Minibinder substitutions against a deazaflavin-dependent oxidoreductase

The binder covers a largely nonpolar surface on a nitroreductase family deazaflavin-dependent oxidoreductase from Reticulibacter mediterranei. This surface consists of a helix near the target's N-terminus, the loop that follows it, and neighbouring residues from later in the chain. The binder is a helical protein of 73 residues. All structures and changes in binding described here are predicted, not measured.

Target sequence: MTKTFHMTSGMKIGTAILTALLRAGFPLGPLTLLSVRGRKSGKVYTTPVALVEQDGRSFLVAAFGVVNWVKNIRAAGQVWLMRGWHTESMGVVELEAREAAPILKRFLQSFQRVPFIPPYFDVTPKSSLADFEREAMHHPVFCLVSTKVMQE

Starting design: SREAAFERYREAPPDRLRELFREEFAAAGVSPEILRREEEGGSLTDLIIRIVRRLREGDFDPHEILAEVFAAP

Substitutions are always in the binder, and each candidate is built from the best design so far and compared with it.

1. Should R2T/F25V/R37E/L47F be adopted, the target is predicted to be held more weakly. In the starting design, R2 of helix 1 hydrogen-bonds to the backbone of the target's L22 and G84 and lies against M82 and W85. The binder's F25 and L47 meet the target's I17, while R37 has no lasting partner. Threonine and valine shorten two contacting side chains, but the candidate cannot be placed reliably, so the cause is uncertain. The starting design stays.

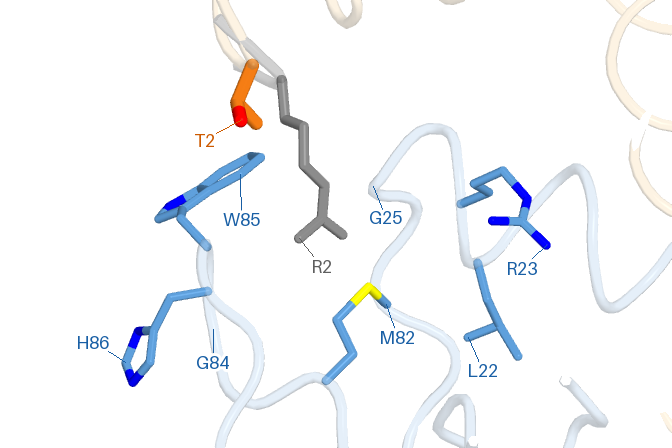
R2T, with the candidate laid onto the earlier pose near the target's L22, M82, G84 and W85, showing the old side chain in gray, the new one in orange and target residues in blue. Here and below, any dashes link polar atoms that lie close in one sampled model; the text goes by what most predictions agree on, which may be fewer bonds.

2. What R2T/H63F/A67R/F70L produces is weaker predicted binding. Besides shortening R2, it alters helix 5, where H63 hydrogen-bonds to the target's S110 and R113, A67 grazes P115, and F70 rests among M11, G14, L18 and F116. Phenylalanine cannot make the histidine's bonds, and leucine offers less surface than a ring. Either could matter, but no dependable pose emerges, and the candidate is dropped.

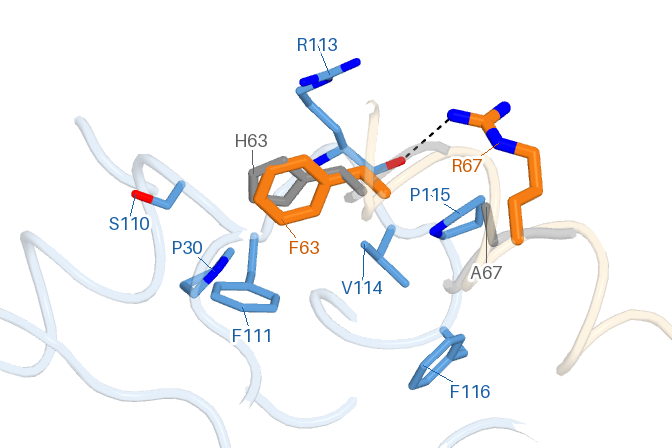
H63F and A67R beside the target's S110, F111, R113, V114 and P115.

3. F60Y/F70Y makes predicted binding stronger. Both substitutions keep an aromatic ring and add a hydroxyl. Y60, in the loop before helix 5, stays against the target's P27 and hydrogen-bonds to its backbone, though it leaves L28. Y70 retains the old ring's neighbours and bonds to the target's T15. Polar partners at the edge of a nonpolar patch plausibly suit tyrosine, but the two contributions cannot be separated. Both are carried forward.

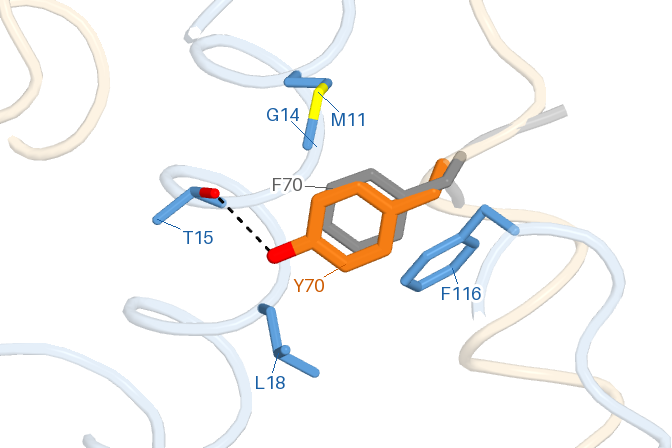
F70Y among the target's M11, G14, T15, L18 and F116.

4. For the binder carrying R2I/E38M/Y60I/V69S, the modelled association is strongly disfavored relative to the best design so far. Beforehand, R2 lies on the target's M82 and W85, E38 on I13, Y60 on P27, and V69 on G14 and I17. Isoleucine removes the ring and hydroxyl at 60, and serine puts a polar group against nonpolar helix surface. These are only possible causes, since no trustworthy pose is found. None of the substitutions is kept.

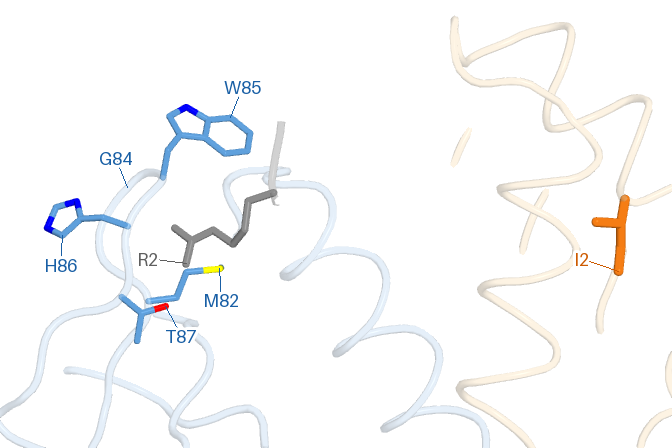
R2I, with the candidate laid onto the earlier pose, near the target's M82, G84 and W85.

5. Should Y60P/Y70L be adopted, the target is expected to be held far more weakly. Both tyrosines go, and with them the hydroxyls that reach the target's P27 backbone and T15. Proline also restricts the binder's loop, and leucine probably covers less of the patch around the target's M11 and F116. The new contacts cannot be determined, and the tyrosines stay.

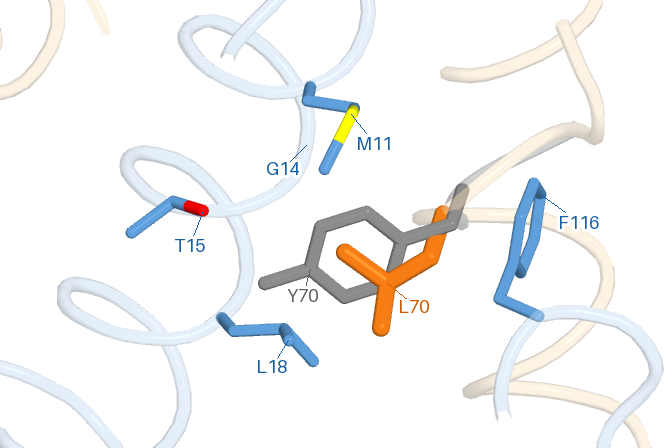
Y70L near the target's M11, G14, T15, L18 and F116.

6. What I51V/H63Y produces is essentially unaltered predicted binding. In helix 4, the shorter V51 only brushes the target's L21, which isoleucine contacted more fully. Y63 gives up the histidine's hydrogen bonds to the target's S110, but spreads onto P30 and R113 while keeping F111 and V114. Added ring contact may offset the losses. The best design so far is unchanged.

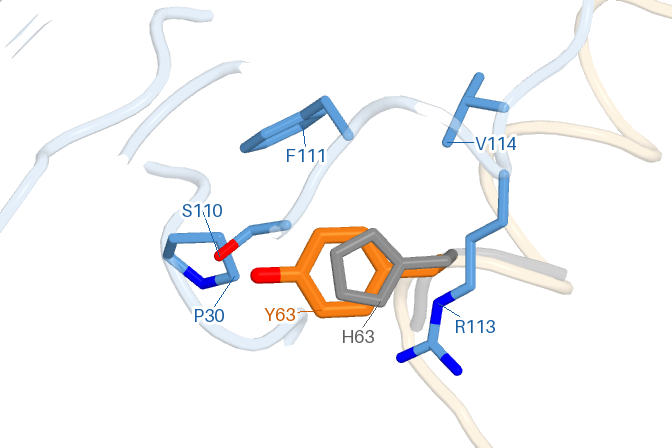
H63Y against the target's P30, S110, F111, R113 and V114.

7. R56Y/Y70K makes computed binding much weaker. R56, in helix 4, has no regular contact with the target, so suspicion falls mainly on position 70. Lysine would replace a ring with a flexible, charged chain among the target's nonpolar M11, L18 and F116. This remains an inference, because the candidate has no reliable placement, and it is set aside.

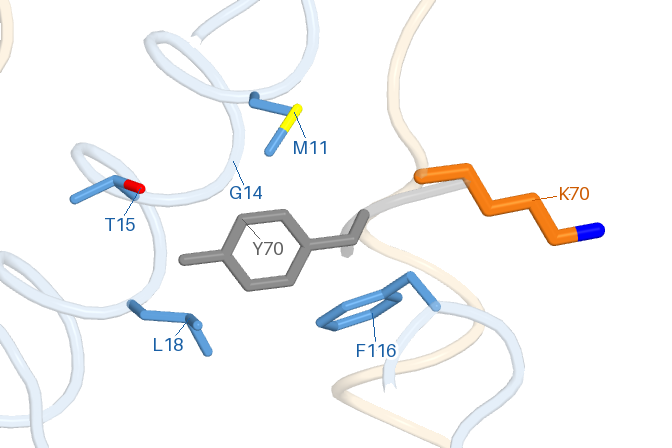
Y70K near the target's M11, G14, T15, L18 and F116.

8. For the binder carrying H63Y/Y70F, the predicted association is on par with the best design so far. Y63 makes the same contacts as in candidate 6. F70 loses the bond to the target's T15 but still meets M11, G14, L18 and F116. Alongside the leucine and lysine candidates, this suggests that the ring at 70 matters more than its hydroxyl. Neither substitution is taken up.

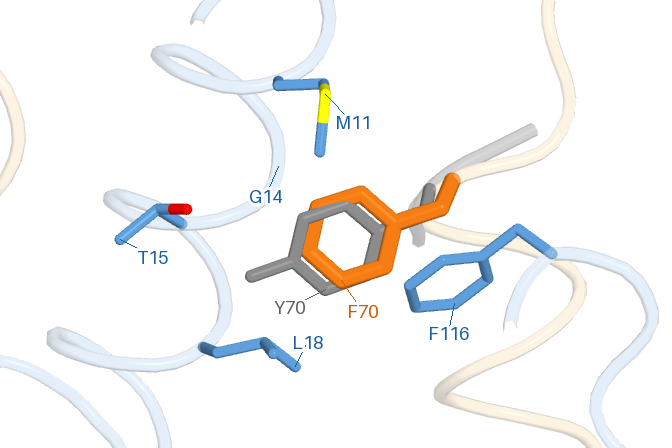
Y70F among the target's M11, G14, T15, L18 and F116.

9. Should E3R/F6R/R10I/I34V be adopted, the target is predicted to be held more tightly. In helix 1, R6 keeps the phenylalanine's contacts with the target's A24 and G25, adds F26, and hydrogen-bonds to the G25 backbone. I10 takes over the arginine's contact with F26, and R3 skims W85. In helix 3, V34 keeps the target's S9 but loses I13. A long polar chain by exposed backbone and a nonpolar one by F26 look well matched, though no substitution is isolated. All four are carried forward.

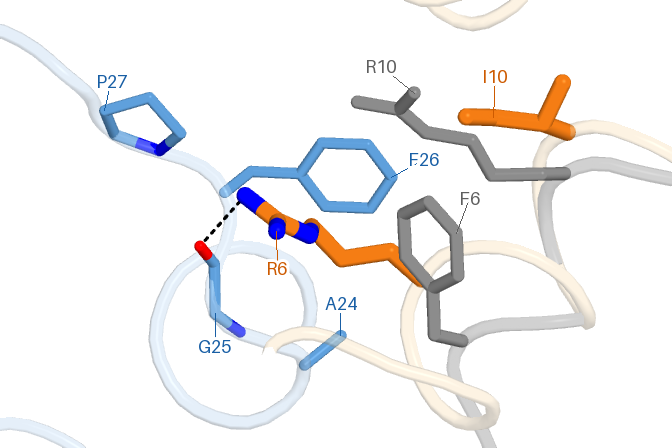
F6R and R10I, with the old binder laid onto the new pose, beside the target's A24, G25, F26 and P27.

10. What Y60Q/A67L produces is far weaker predicted binding. Q60 touches the target's F26 but loses both the contact with P27 and the bond to its backbone. L67 reaches the target's P115 more fully than alanine does, while H63 and V69 lose V114 and L18. Glutamine can hydrogen-bond but has no flat face to lay against proline, which may explain the decline, although L67 could also disturb helix 5. The candidate is discarded.

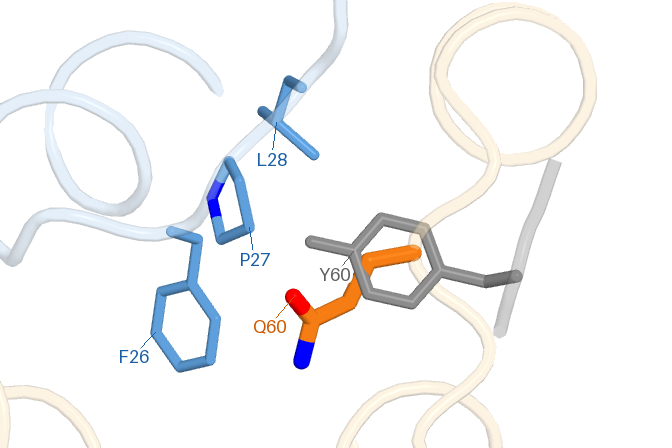
Y60Q beside the target's F26, P27 and L28.

11. R6W/L66E makes modelled binding much weaker. L66, in helix 5, sits in a hydrophobic cluster formed by the target's L18, L31, F111 and V114. Glutamate retains only V114, and burying its charge there is likely to be costly. W6 keeps the target's F26 but loses A24, G25 and the backbone bond, so it may share the responsibility. R6 and L66 stay.

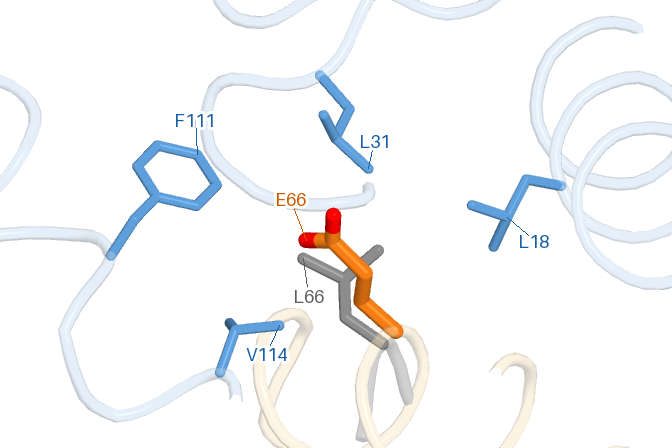
L66E near the target's L18, L31, F111 and V114.

12. For the binder carrying R2E/R6I/I10V/L47F, the computed association is disfavored relative to the best design so far. I6 keeps only the target's F26 and cannot make the arginine's bond to G25, while V10 no longer reaches F26. Position 2 is marginal before and after, and F47 meets the target's I17 as leucine does. A looser helix 1 seems the likeliest explanation, and nothing is carried forward.

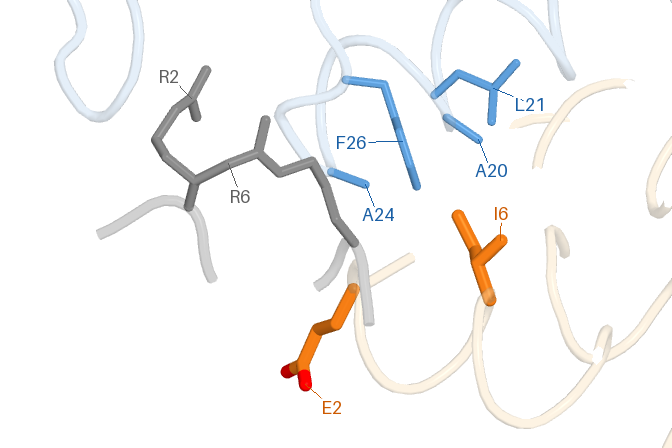
R6I and R2E, with the old binder laid onto the new pose, near the target's A20, L21, A24 and F26.

13. Should A27R/H63Y be adopted, the target is expected to be held more tightly. Y63 trades the histidine's hydrogen bonds for broader contact with the target's S110, F111, R113 and V114. Nearby, P62 shifts onto the target's P30 and L31, while R6 and Y60 lose their bonds to the target's backbone. R27, in helix 2, lands near the target's R23, a like-charge pairing that should not help. Since H63Y also appears in two neutral candidates, the contacts do not fully explain the gain. Both substitutions are carried forward.

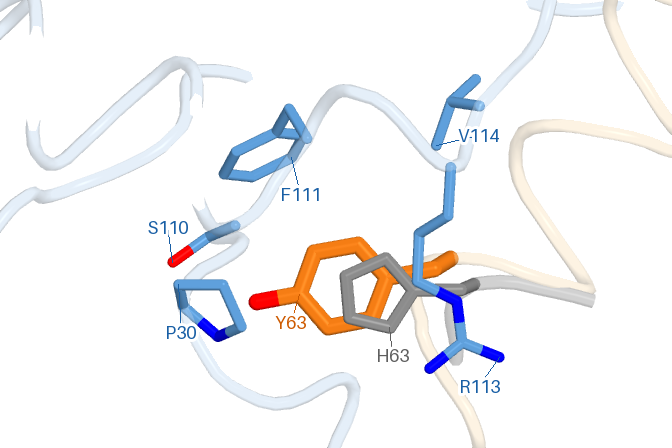
H63Y beside the target's P30, S110, F111, R113 and V114.

14. What F25W/L55M produces is much weaker predicted binding. The binder's F25, in helix 2, fits against the target's I13, A16 and I17. Tryptophan loses I17, and the neighbouring binder residue F21 loses the target's L21. M55, in helix 4, keeps the leucine's contacts with the target's L21 and F26 and adds L28. The larger ring may wedge the helices apart, though methionine is not cleared. Neither is kept.

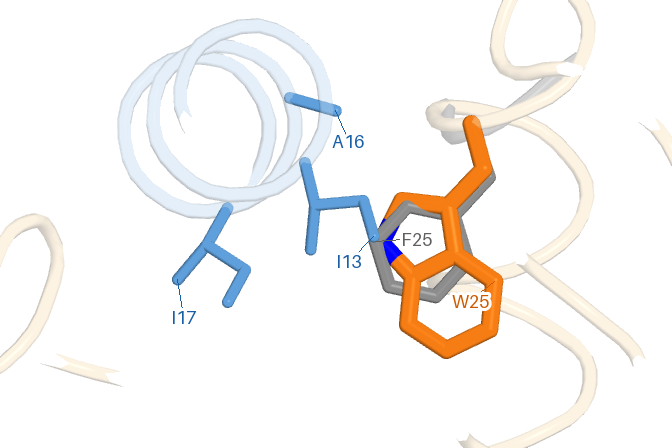
F25W against the target's I13, A16 and I17.

15. F21H/A28L makes predicted binding weaker. In helix 2, F21 spans the target's I17, A20 and L21, whereas the smaller, more polar histidine holds only I17. L28 gains contact with the target's K12, T15 and A16, including a hydrogen bond from its own backbone to K12, but the binder's F25 slips off I17. Gains at the rim apparently fail to repay losses at the nonpolar centre, and the candidate is dropped.

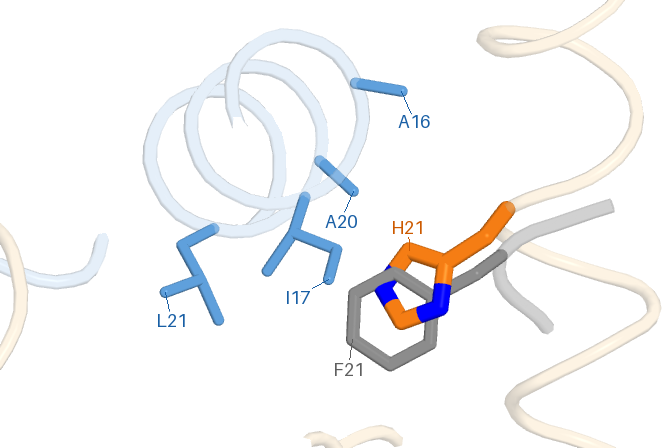
F21H near the target's A16, I17, A20 and L21.

16. For the binder carrying A28S/R37Q, the modelled association is about level with the best design so far. S28 settles against the target's A16, which alanine only grazes, and Q37 loses the arginine's faint contact with the target's S9. Both positions are peripheral, which probably accounts for the tolerance. The best design so far stands.

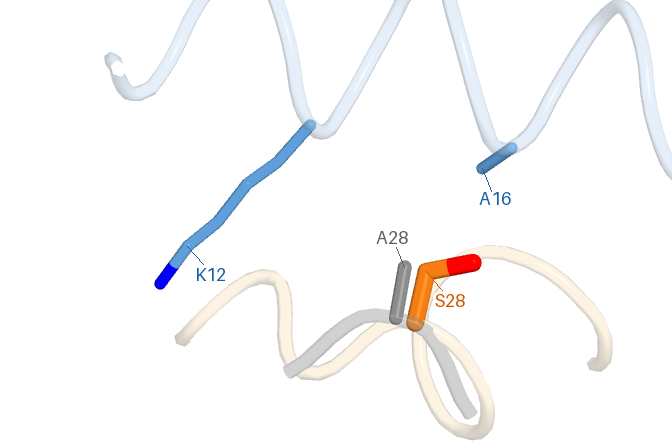
A28S beside the target's K12 and A16.

The best design overall is candidate 13, which carries E3R/F6R/R10I/A27R/I34V/F60Y/H63Y/F70Y. It is predicted to bind far better than the starting design, and its interface is modelled with confidence.

Final design: SRRAARERYIEAPPDRLRELFREEFARAGVSPEVLRREEEGGSLTDLIIRIVRRLREGDYDPYEILAEVYAAP

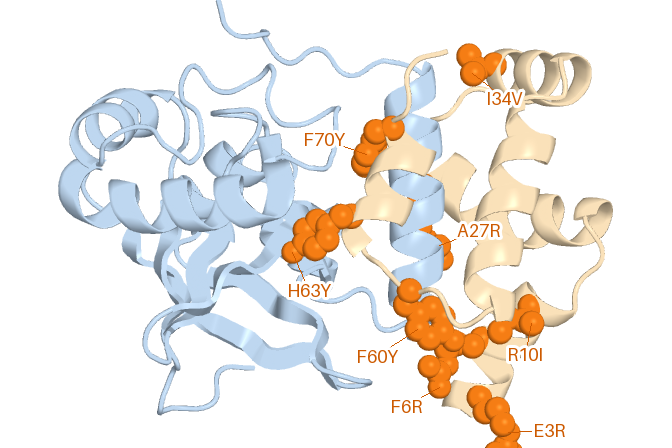
The whole final complex, with the target in pale blue, the binder in pale orange and side chains that differ from the start as orange spheres.

For this target, the predictions favor close nonpolar coverage of the N-terminal helix and the adjoining loops. On binder helix 2, they favor phenylalanine at 21 and 25, covering the target's I13, A16, I17, A20 and L21. On helix 5, they favor leucine at 66 against the target's L31, F111 and V114, and tyrosine or phenylalanine at 70 against M11, G14 and F116. Position 60 does best with a ring on the target's P27, and 63 accepts histidine or tyrosine near F111 and V114. The binder's R6 and I10 suit the target's G25 and F26, while D61 and E64 form salt bridges with R113 in the final model. Individual hydrogen bonds appear more dispensable than this nonpolar fit.

The predictions disfavor charge at 66 or 70, nonaromatic residues at 60 or 70, histidine at 21, tryptophan at 25, and shorter side chains at 6 and 10. Every candidate combines substitutions, so these preferences are inferred from groups of changes.